# Reading a nanobody interface on a DUF2867 protein, swap by swap

The nanobody in this series covers a patch of strands, bordered by loops and short helices, on a DUF2867 domain-containing protein from Gammaproteobacteria. The patch includes a stretch near the target's N-terminus. All structures and binding effects described here are computed, and none has been observed in an experiment.

Target sequence: MTLPSQSGIHSLSKDAYFFDSYSTTIPYRNQSALDVYFVLVKETPSWVNRLMALRNQIVSYLGLKNLGHMADIDVHKPSTAYQVGDKVGIFSIYAVSHQEIILEDRDKHLDVRVSFFVEPDGETATVHASTVVQVKNWLGKLYMFFVAPVHKVIVPTSLKKLQYAENQR

Starting nanobody: EVQLVESGGGVVQPGGSLRLSCAASGFTLSNYFNYWYRQAAGIERELIASIIPHGVANYVDSVKGRFTISRDNSENTMYLQMNSLRAEDTGLYYCATDLRTKYDSRPVWGQGTLVTVSS

A model of the two together, with the target as the first chain:
Amino acid sequence: MTLPSQSGIHSLSKDAYFFDSYSTTIPYRNQSALDVYFVLVKETPSWVNRLMALRNQIVSYLGLKNLGHMADIDVHKPSTAYQVGDKVGIFSIYAVSHQEIILEDRDKHLDVRVSFFVEPDGETATVHASTVVQVKNWLGKLYMFFVAPVHKVIVPTSLKKLQYAENQR
Amino acid sequence: EVQLVESGGGVVQPGGSLRLSCAASGFTLSNYFNYWYRQAAGIERELIASIIPHGVANYVDSVKGRFTISRDNSENTMYLQMNSLRAEDTGLYYCATDLRTKYDSRPVWGQGTLVTVSS
Repeated sequence: MTLPSQSGIHSLSKDAYFFDSYSTTIPYRNQSALDVYFVLVKETPSWVNRLMALRNQIVSYLGLKNLGHMADIDVHKPSTAYQVGDKVGIFSIYAVSHQEIILEDRDKHLDVRVSFFVEPDGETATVHASTVVQVKNWLGKLYMFFVAPVHKVIVPTSLKKLQYAENQR
Repeated sequence: EVQLVESGGGVVQPGGSLRLSCAASGFTLSNYFNYWYRQAAGIERELIASIIPHGVANYVDSVKGRFTISRDNSENTMYLQMNSLRAEDTGLYYCATDLRTKYDSRPVWGQGTLVTVSS
């Protein structure tokens, strides 16, 4: 398993504690990576939101920050108005282009970076969802031990939901 | 009003080095994804290196360990240090920046600077 070589976070996987990448194919209508991310967040299943609520409750005891809700997005702000450092749901923008959005969440135990990279091929595009985690201490390792199996279910499921939603447009 | 200008190309022997520059005007280079592409005669442009706003660099395998992309934010200029040059590195080198618009996904390109590696 490797990250897409053209992704801006590809080199970060060398020293990562955890990394993965999943992909799906969607119809391409010149949508940006951030547009794709907004659809993905909108289609987030309710069970994922409930897991995030449980996570937030537990992490208050461990000194990790409450991330809020994944759908906490300003629907009136156009995708082209987002810049590095802006919040998008539970993440902040680490880097952004038309084809790739890199999101991050950093705290004292670990750094998470997530990339959505849209790779057009004519009338379709491959959407790559890649994750790189760098841990800072043993609590970060412990958190990842429990979260990684759930993450490996959530990301492919979300990409299937994204693909379904994009096919209906 | 927005512009990228490459410089630093020339003729060099195999094993030699060159440093290419890409000066940006009309926008702040460090806010965007920046790229170096090259084009050899008769083939399409190929991406060879990229650098994102936080300075993380990525390279294709054919140039890893030989080329280094960097950026000087105070000069609004990007660089490509090319070492251990080979004949197959000959071509036009372009810089590009994805300025990101919802309605136009094409990058801004420079004019290109020629690199010739020959004995």

Each variant is ranked against the parent, meaning the best design so far. Residues are numbered sequentially along each chain, without an antibody numbering scheme.

## 1. What do V56F and N58E do together?

In the binder's CDR2, Val56 rests on target Leu12, while Asn58 hydrogen bonds to target Gly8 and Ser11. The variant is predicted to bind far worse and has no reliable placement on the target. Added bulk or lost hydrogen bonds could be responsible, but the pair cannot separate them.

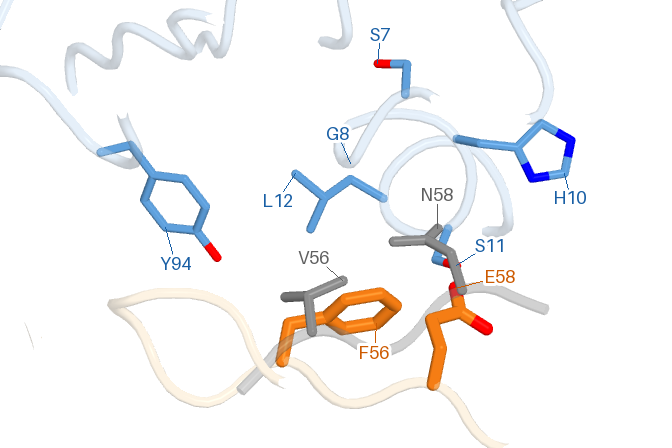
V56F and N58E near target Gly8, Ser11 and Leu12, with old side chains gray, new ones orange and target residues blue. These views use one predicted model apiece and draw its polar contacts as dashes; the text goes by what most predictions agree on, which may be fewer bonds.

## 2. How do H54Y and R100E fare?

Binder His54 contacts target Tyr94. In CDR3, Arg100 hydrogen bonds to the backbone of target Ser79, Thr80 and Tyr82 and lies against Thr80, Val96, Ser97 and His98. Computed binding drops sharply, leaving no trustworthy complex. Glutamate cannot donate hydrogen bonds as arginine does, though either swap may contribute.

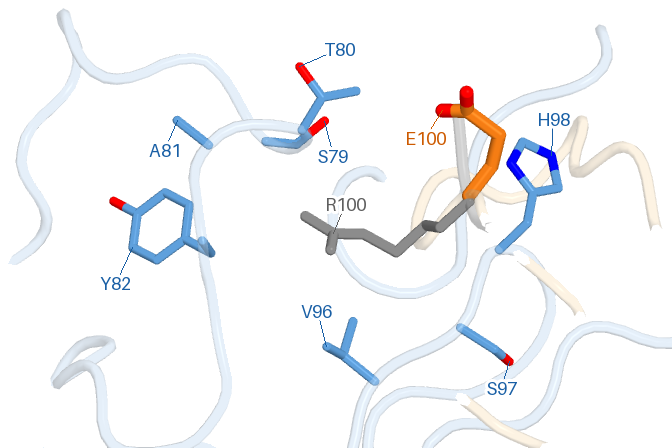
R100E laid onto the parent's pose, near target Ser79, Thr80, Tyr82 and His98.

## 3. What happens with F33I?

Phe33, in the binder's CDR1, nestles against target Ala95, Val96, Ser97, Glu100 and Ile102. With isoleucine there, the nanobody is predicted to bind far worse, and its position becomes uncertain. Isoleucine is also hydrophobic, but its branched shape probably cannot cover the surface that a flat ring does.

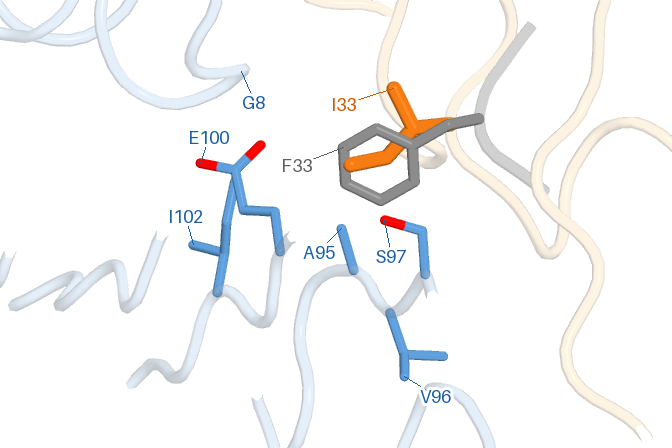
F33I beside target Ala95, Val96, Ser97, Glu100 and Ile102.

## 4. What does K102I change?

Lys102, in the binder's CDR3, only grazes target Thr80. Computed binding goes down, and no convincing arrangement emerges. So faint a contact does not explain the loss.

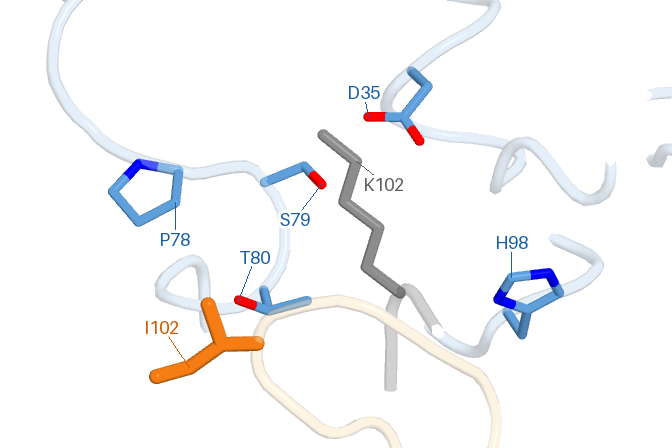
K102I laid onto the parent's pose, near target Asp35 and Thr80.

## 5. How does H54N compare?

Binder His54 leans on target Tyr94 and hydrogen bonds to its backbone. The asparagine variant is predicted to bind worse, with no dependable contacts to inspect. An amide can still form hydrogen bonds, so the loss may reflect histidine's particular reach and ring packing.

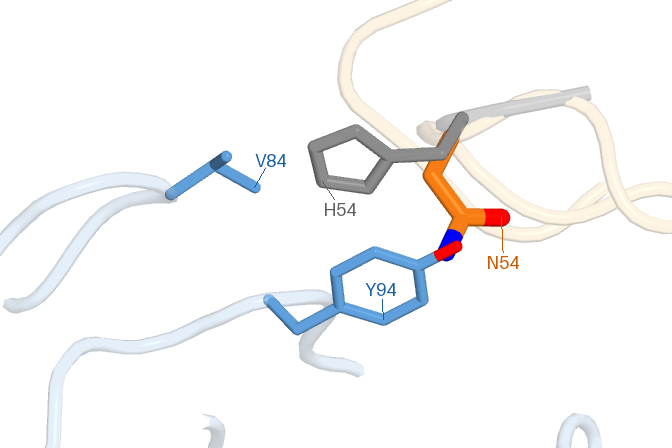
H54N laid onto the parent's pose, beside target Val84 and Tyr94.

## 6. What is the effect of D98L?

Asp98, in the binder's CDR3, touches target Ser97 and His98 and hydrogen bonds to the latter's backbone. Computed binding falls steeply, and the docking is unresolved. Leucine's side chain cannot form hydrogen bonds, which probably makes it a poor partner for this polar loop.

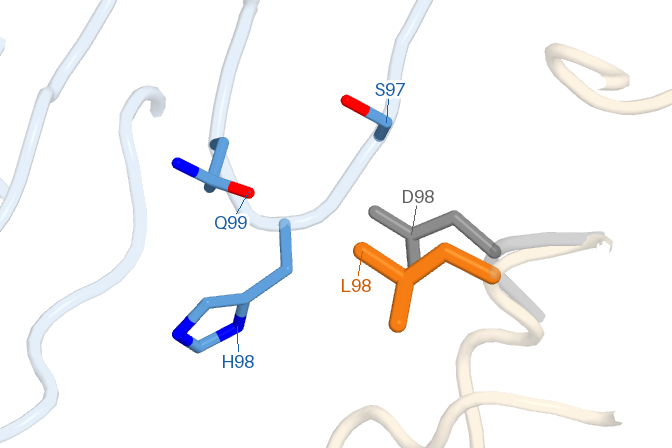
D98L laid onto the parent's pose, near target Ser97, His98 and Gln99.

## 7. What happens with S105Y?

Ser105, in the binder's CDR3, hydrogen bonds to target Asn30 and touches target His98. This variant is predicted to bind better and becomes the parent. Tyr105 keeps the His98 contact but loses the hydrogen bond, while binder Arg100 stops packing against His98. A ring might suit the histidine, but the contacts alone do not explain the gain.

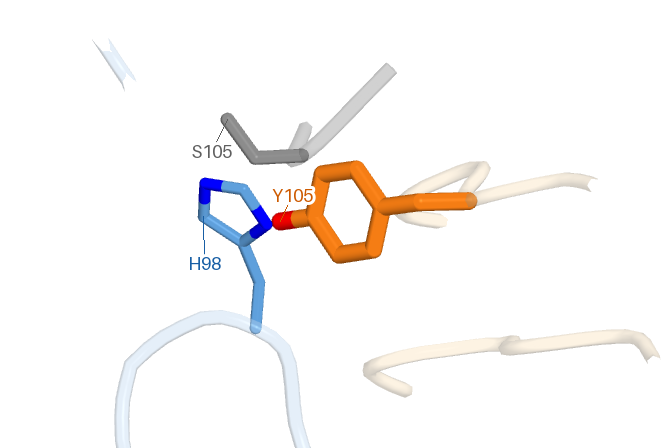
S105Y beside target His98, with the old binder laid onto the new pose.

## 8. How do D98F and R100Q fare?

Binder Asp98 still bonds to the backbone of target His98, and binder Arg100 to that of target Ser79 and Tyr82. Swapping both sends computed binding far down, without a credible bound structure. Losing aspartate's hydrogen bond would fit the D98L result, although glutamine may share the blame.

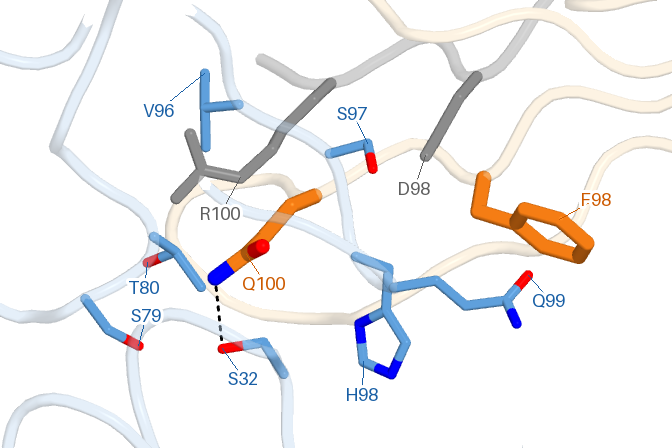
D98F and R100Q near target Ser79, Thr80, Ser97 and His98.

## 9. What does R100Y do?

Besides its backbone hydrogen bonds, binder Arg100 lies along target Thr80, Val96 and Ser97. The tyrosine variant is predicted to bind worse and cannot be placed with confidence. In this parent, the ring apparently fails to make up for arginine's contacts.

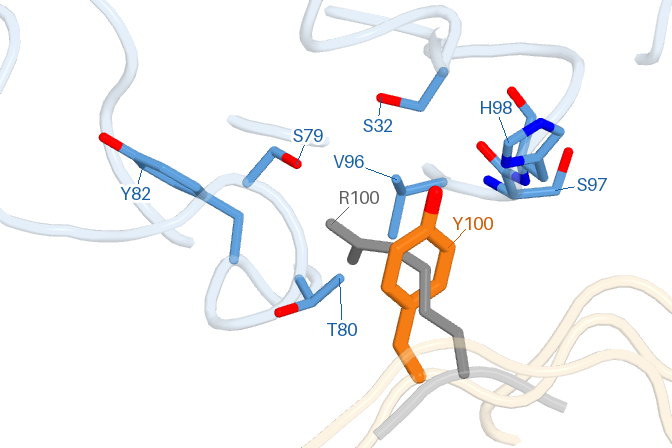
R100Y among target Ser79, Thr80, Tyr82, Val96 and Ser97.

## 10. What is the effect of H54D?

This swap returns to binder His54, the ring that meets target Tyr94. Computed binding goes down a long way, and the geometry is uncertain. Like asparagine, aspartate lacks a ring, and its negative charge may add a penalty near the target strand's backbone carbonyls.

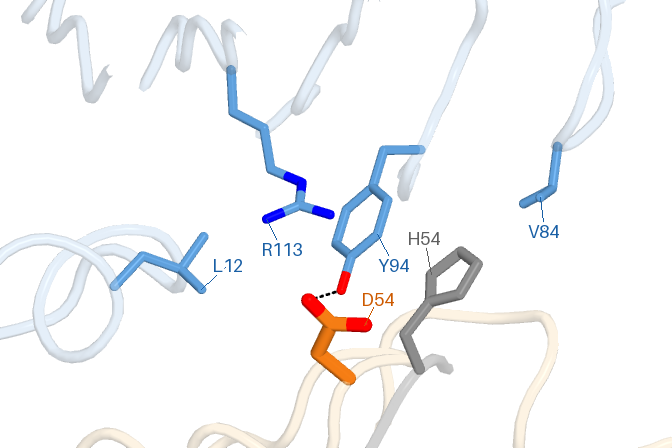
H54D near target Leu12, Val84, Tyr94 and Arg113.

## 11. How does N58E fare alone?

Binder Asn58 hydrogen bonds to the backbone of target Gly8 and Ser11, and to the serine's side chain. The variant is predicted to bind far worse, again with no settled placement, so N58E is damaging even without V56F. Glutamate is longer, charged and lacks the amide's donor group, which likely disrupts this network.

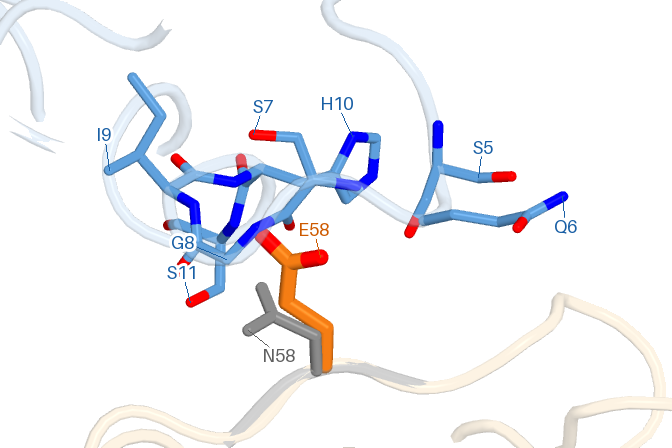
N58E laid onto the parent's pose, beside target Gly8, His10 and Ser11.

## 12. What do F33M and R100T do together?

Binder Phe33 covers the target strands around Ala95 and Ile102, while binder Arg100 reaches target Ser79 and Tyr82. A large fall in computed binding follows, and the new contacts cannot be read reliably. Methionine gives up the ring and threonine the reach, so either could matter.

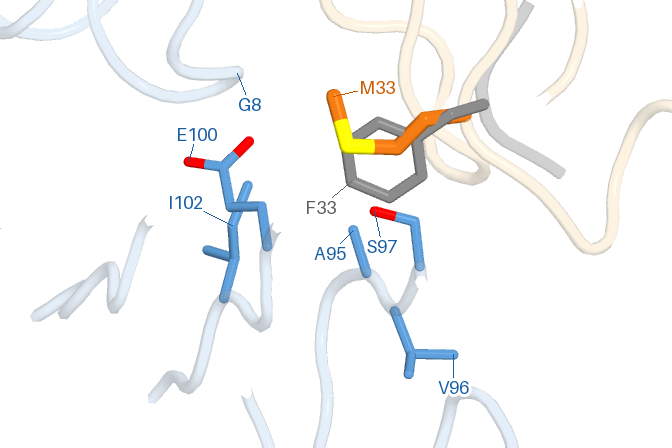
F33M beside target Ala95, Val96, Ser97 and Ile102.

## 13. What does A57T change?

Ala57, in the binder's CDR2, hydrogen bonds through its backbone to target Ser11. Computed binding goes up, and the new parent carries both Thr57 and Tyr105. Threonine makes the same backbone bond, so the contacts offer no explanation. Its branched side chain may steady the local backbone.

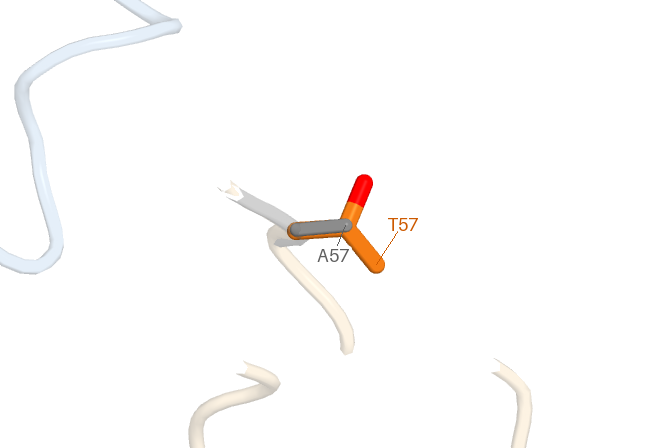
A57T, with no target residue close enough to be drawn.

## 14. How do R100Y and Y105S fare?

In this parent, binder Arg100 holds only the backbone of target Tyr82, and binder Tyr105 rests on target His98. The variant is predicted to bind better and takes over as parent, keeping Thr57.

Tyr100 hydrogen bonds to the backbone of target Ser79 and presses against Thr80, Val96, Ser97 and His98. The restored binder Ser105 just brushes His98, and binder Lys102 loses a backbone hydrogen bond to target Thr80.

R100Y lowered computed binding in variant 9, so context matters. Perhaps tyrosines at binder positions 100 and 105 compete for room around target His98. That earlier variant also lacked Thr57, however, so the cause is not isolated.

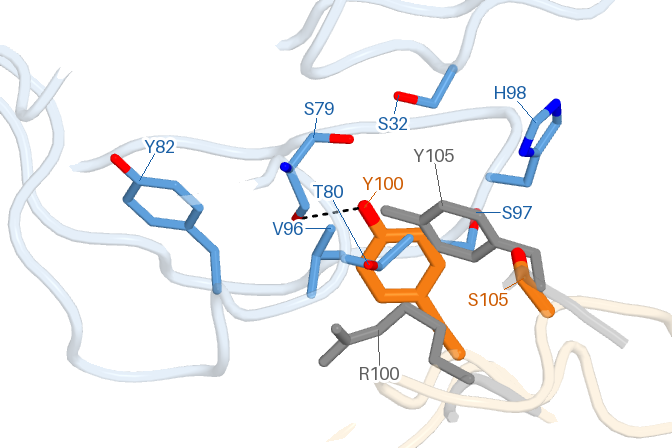
R100Y and Y105S near target Ser79, Thr80, Val96, Ser97 and His98.

## 15. What happens with Y100Q?

Binder Tyr100 bridges the target helix at Ser79 and the stretch from Val96 to His98. With glutamine, computed binding goes down. Gln100 still touches target Thr80, Ser97 and His98 and hydrogen bonds to His98, but it loses Ser79 and Val96. Elsewhere, binder Asp98 gains contacts with target His98 and Gln99, while binder Ile52 leaves target Gly8. The added polar contacts seem not to replace the ring's coverage and reach.

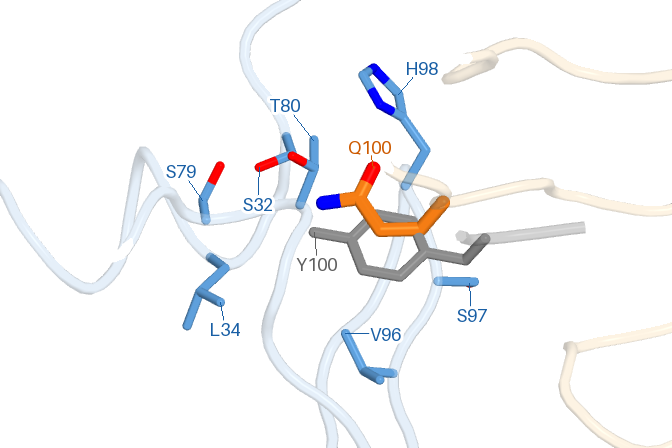
Y100Q among target Ser79, Thr80, Val96, Ser97 and His98.

## 16. What does Y35V do?

Tyr35, in the binder's CDR1, has no consistent contact with the target. The variant is predicted to bind far worse. Val35 makes no lasting contact either, but the nanobody shifts on the target. Tyrosine may support the binding loops from within the nanobody, a role that target contacts would not reveal.

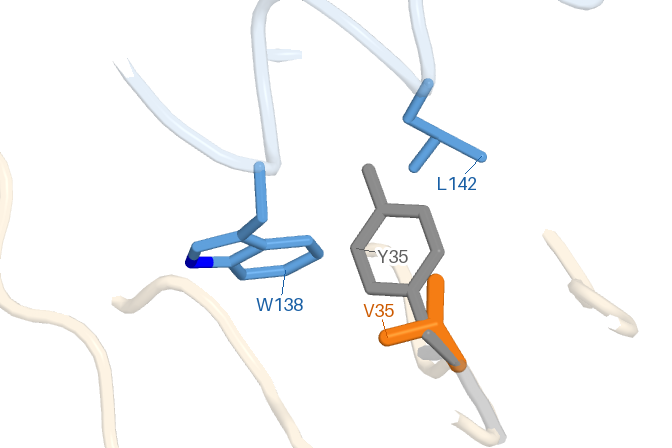
Y35V near target Trp138 and Leu142, with the old binder laid onto the new pose.

## What does this target want from a binder?

Variant 14 ranks best overall. It differs from the start by A57T and R100Y, with position 105 back to serine. It is predicted to bind far better than the start, although confidence in its modelled interface is only moderate.

Final nanobody: EVQLVESGGGVVQPGGSLRLSCAASGFTLSNYFNYWYRQAAGIERELIASIIPHGVTNYVDSVKGRFTISRDNSENTMYLQMNSLRAEDTGLYYCATDLYTKYDSRPVWGQGTLVTVSS

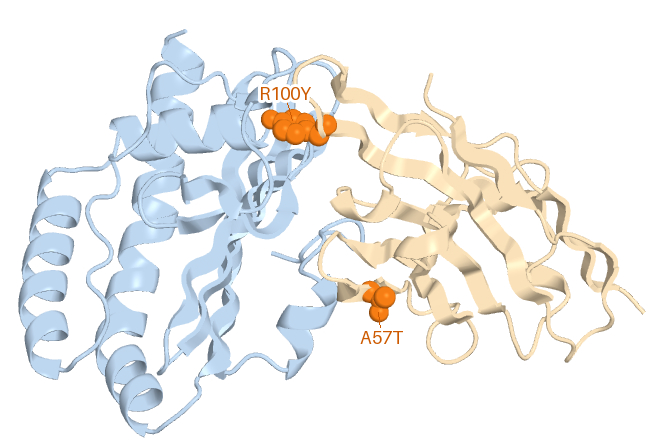
The final complex, with the target pale blue, the binder pale orange and side chains that differ from the start as orange spheres.

The predictions favor rings against the target's strands. Binder Phe33 covers the patch around target Ala95 and Ile102, where isoleucine is a poor substitute. Binder His54 combines packing with a hydrogen bond at target Tyr94, and neither asparagine nor aspartate matches it.

At the polar edges, they favor short polar side chains. Binder Asn58 bonds to the backbone of target Gly8, His10 and Ser11, and binder Asp98 sits against target Ser97. Glutamate at binder position 58 and leucine at 98 are best avoided, while threonine is preferred to alanine at 57.

At binder position 100, the favored side chain reaches the backbone around target Ser79 while covering Val96 to His98. Tyrosine does this in the best design, alongside Thr57 and Ser105, so those residues are best kept as a set. The predictions also favor retaining binder Tyr35 and Lys102, since replacing either lowers computed binding despite little direct contact with the target.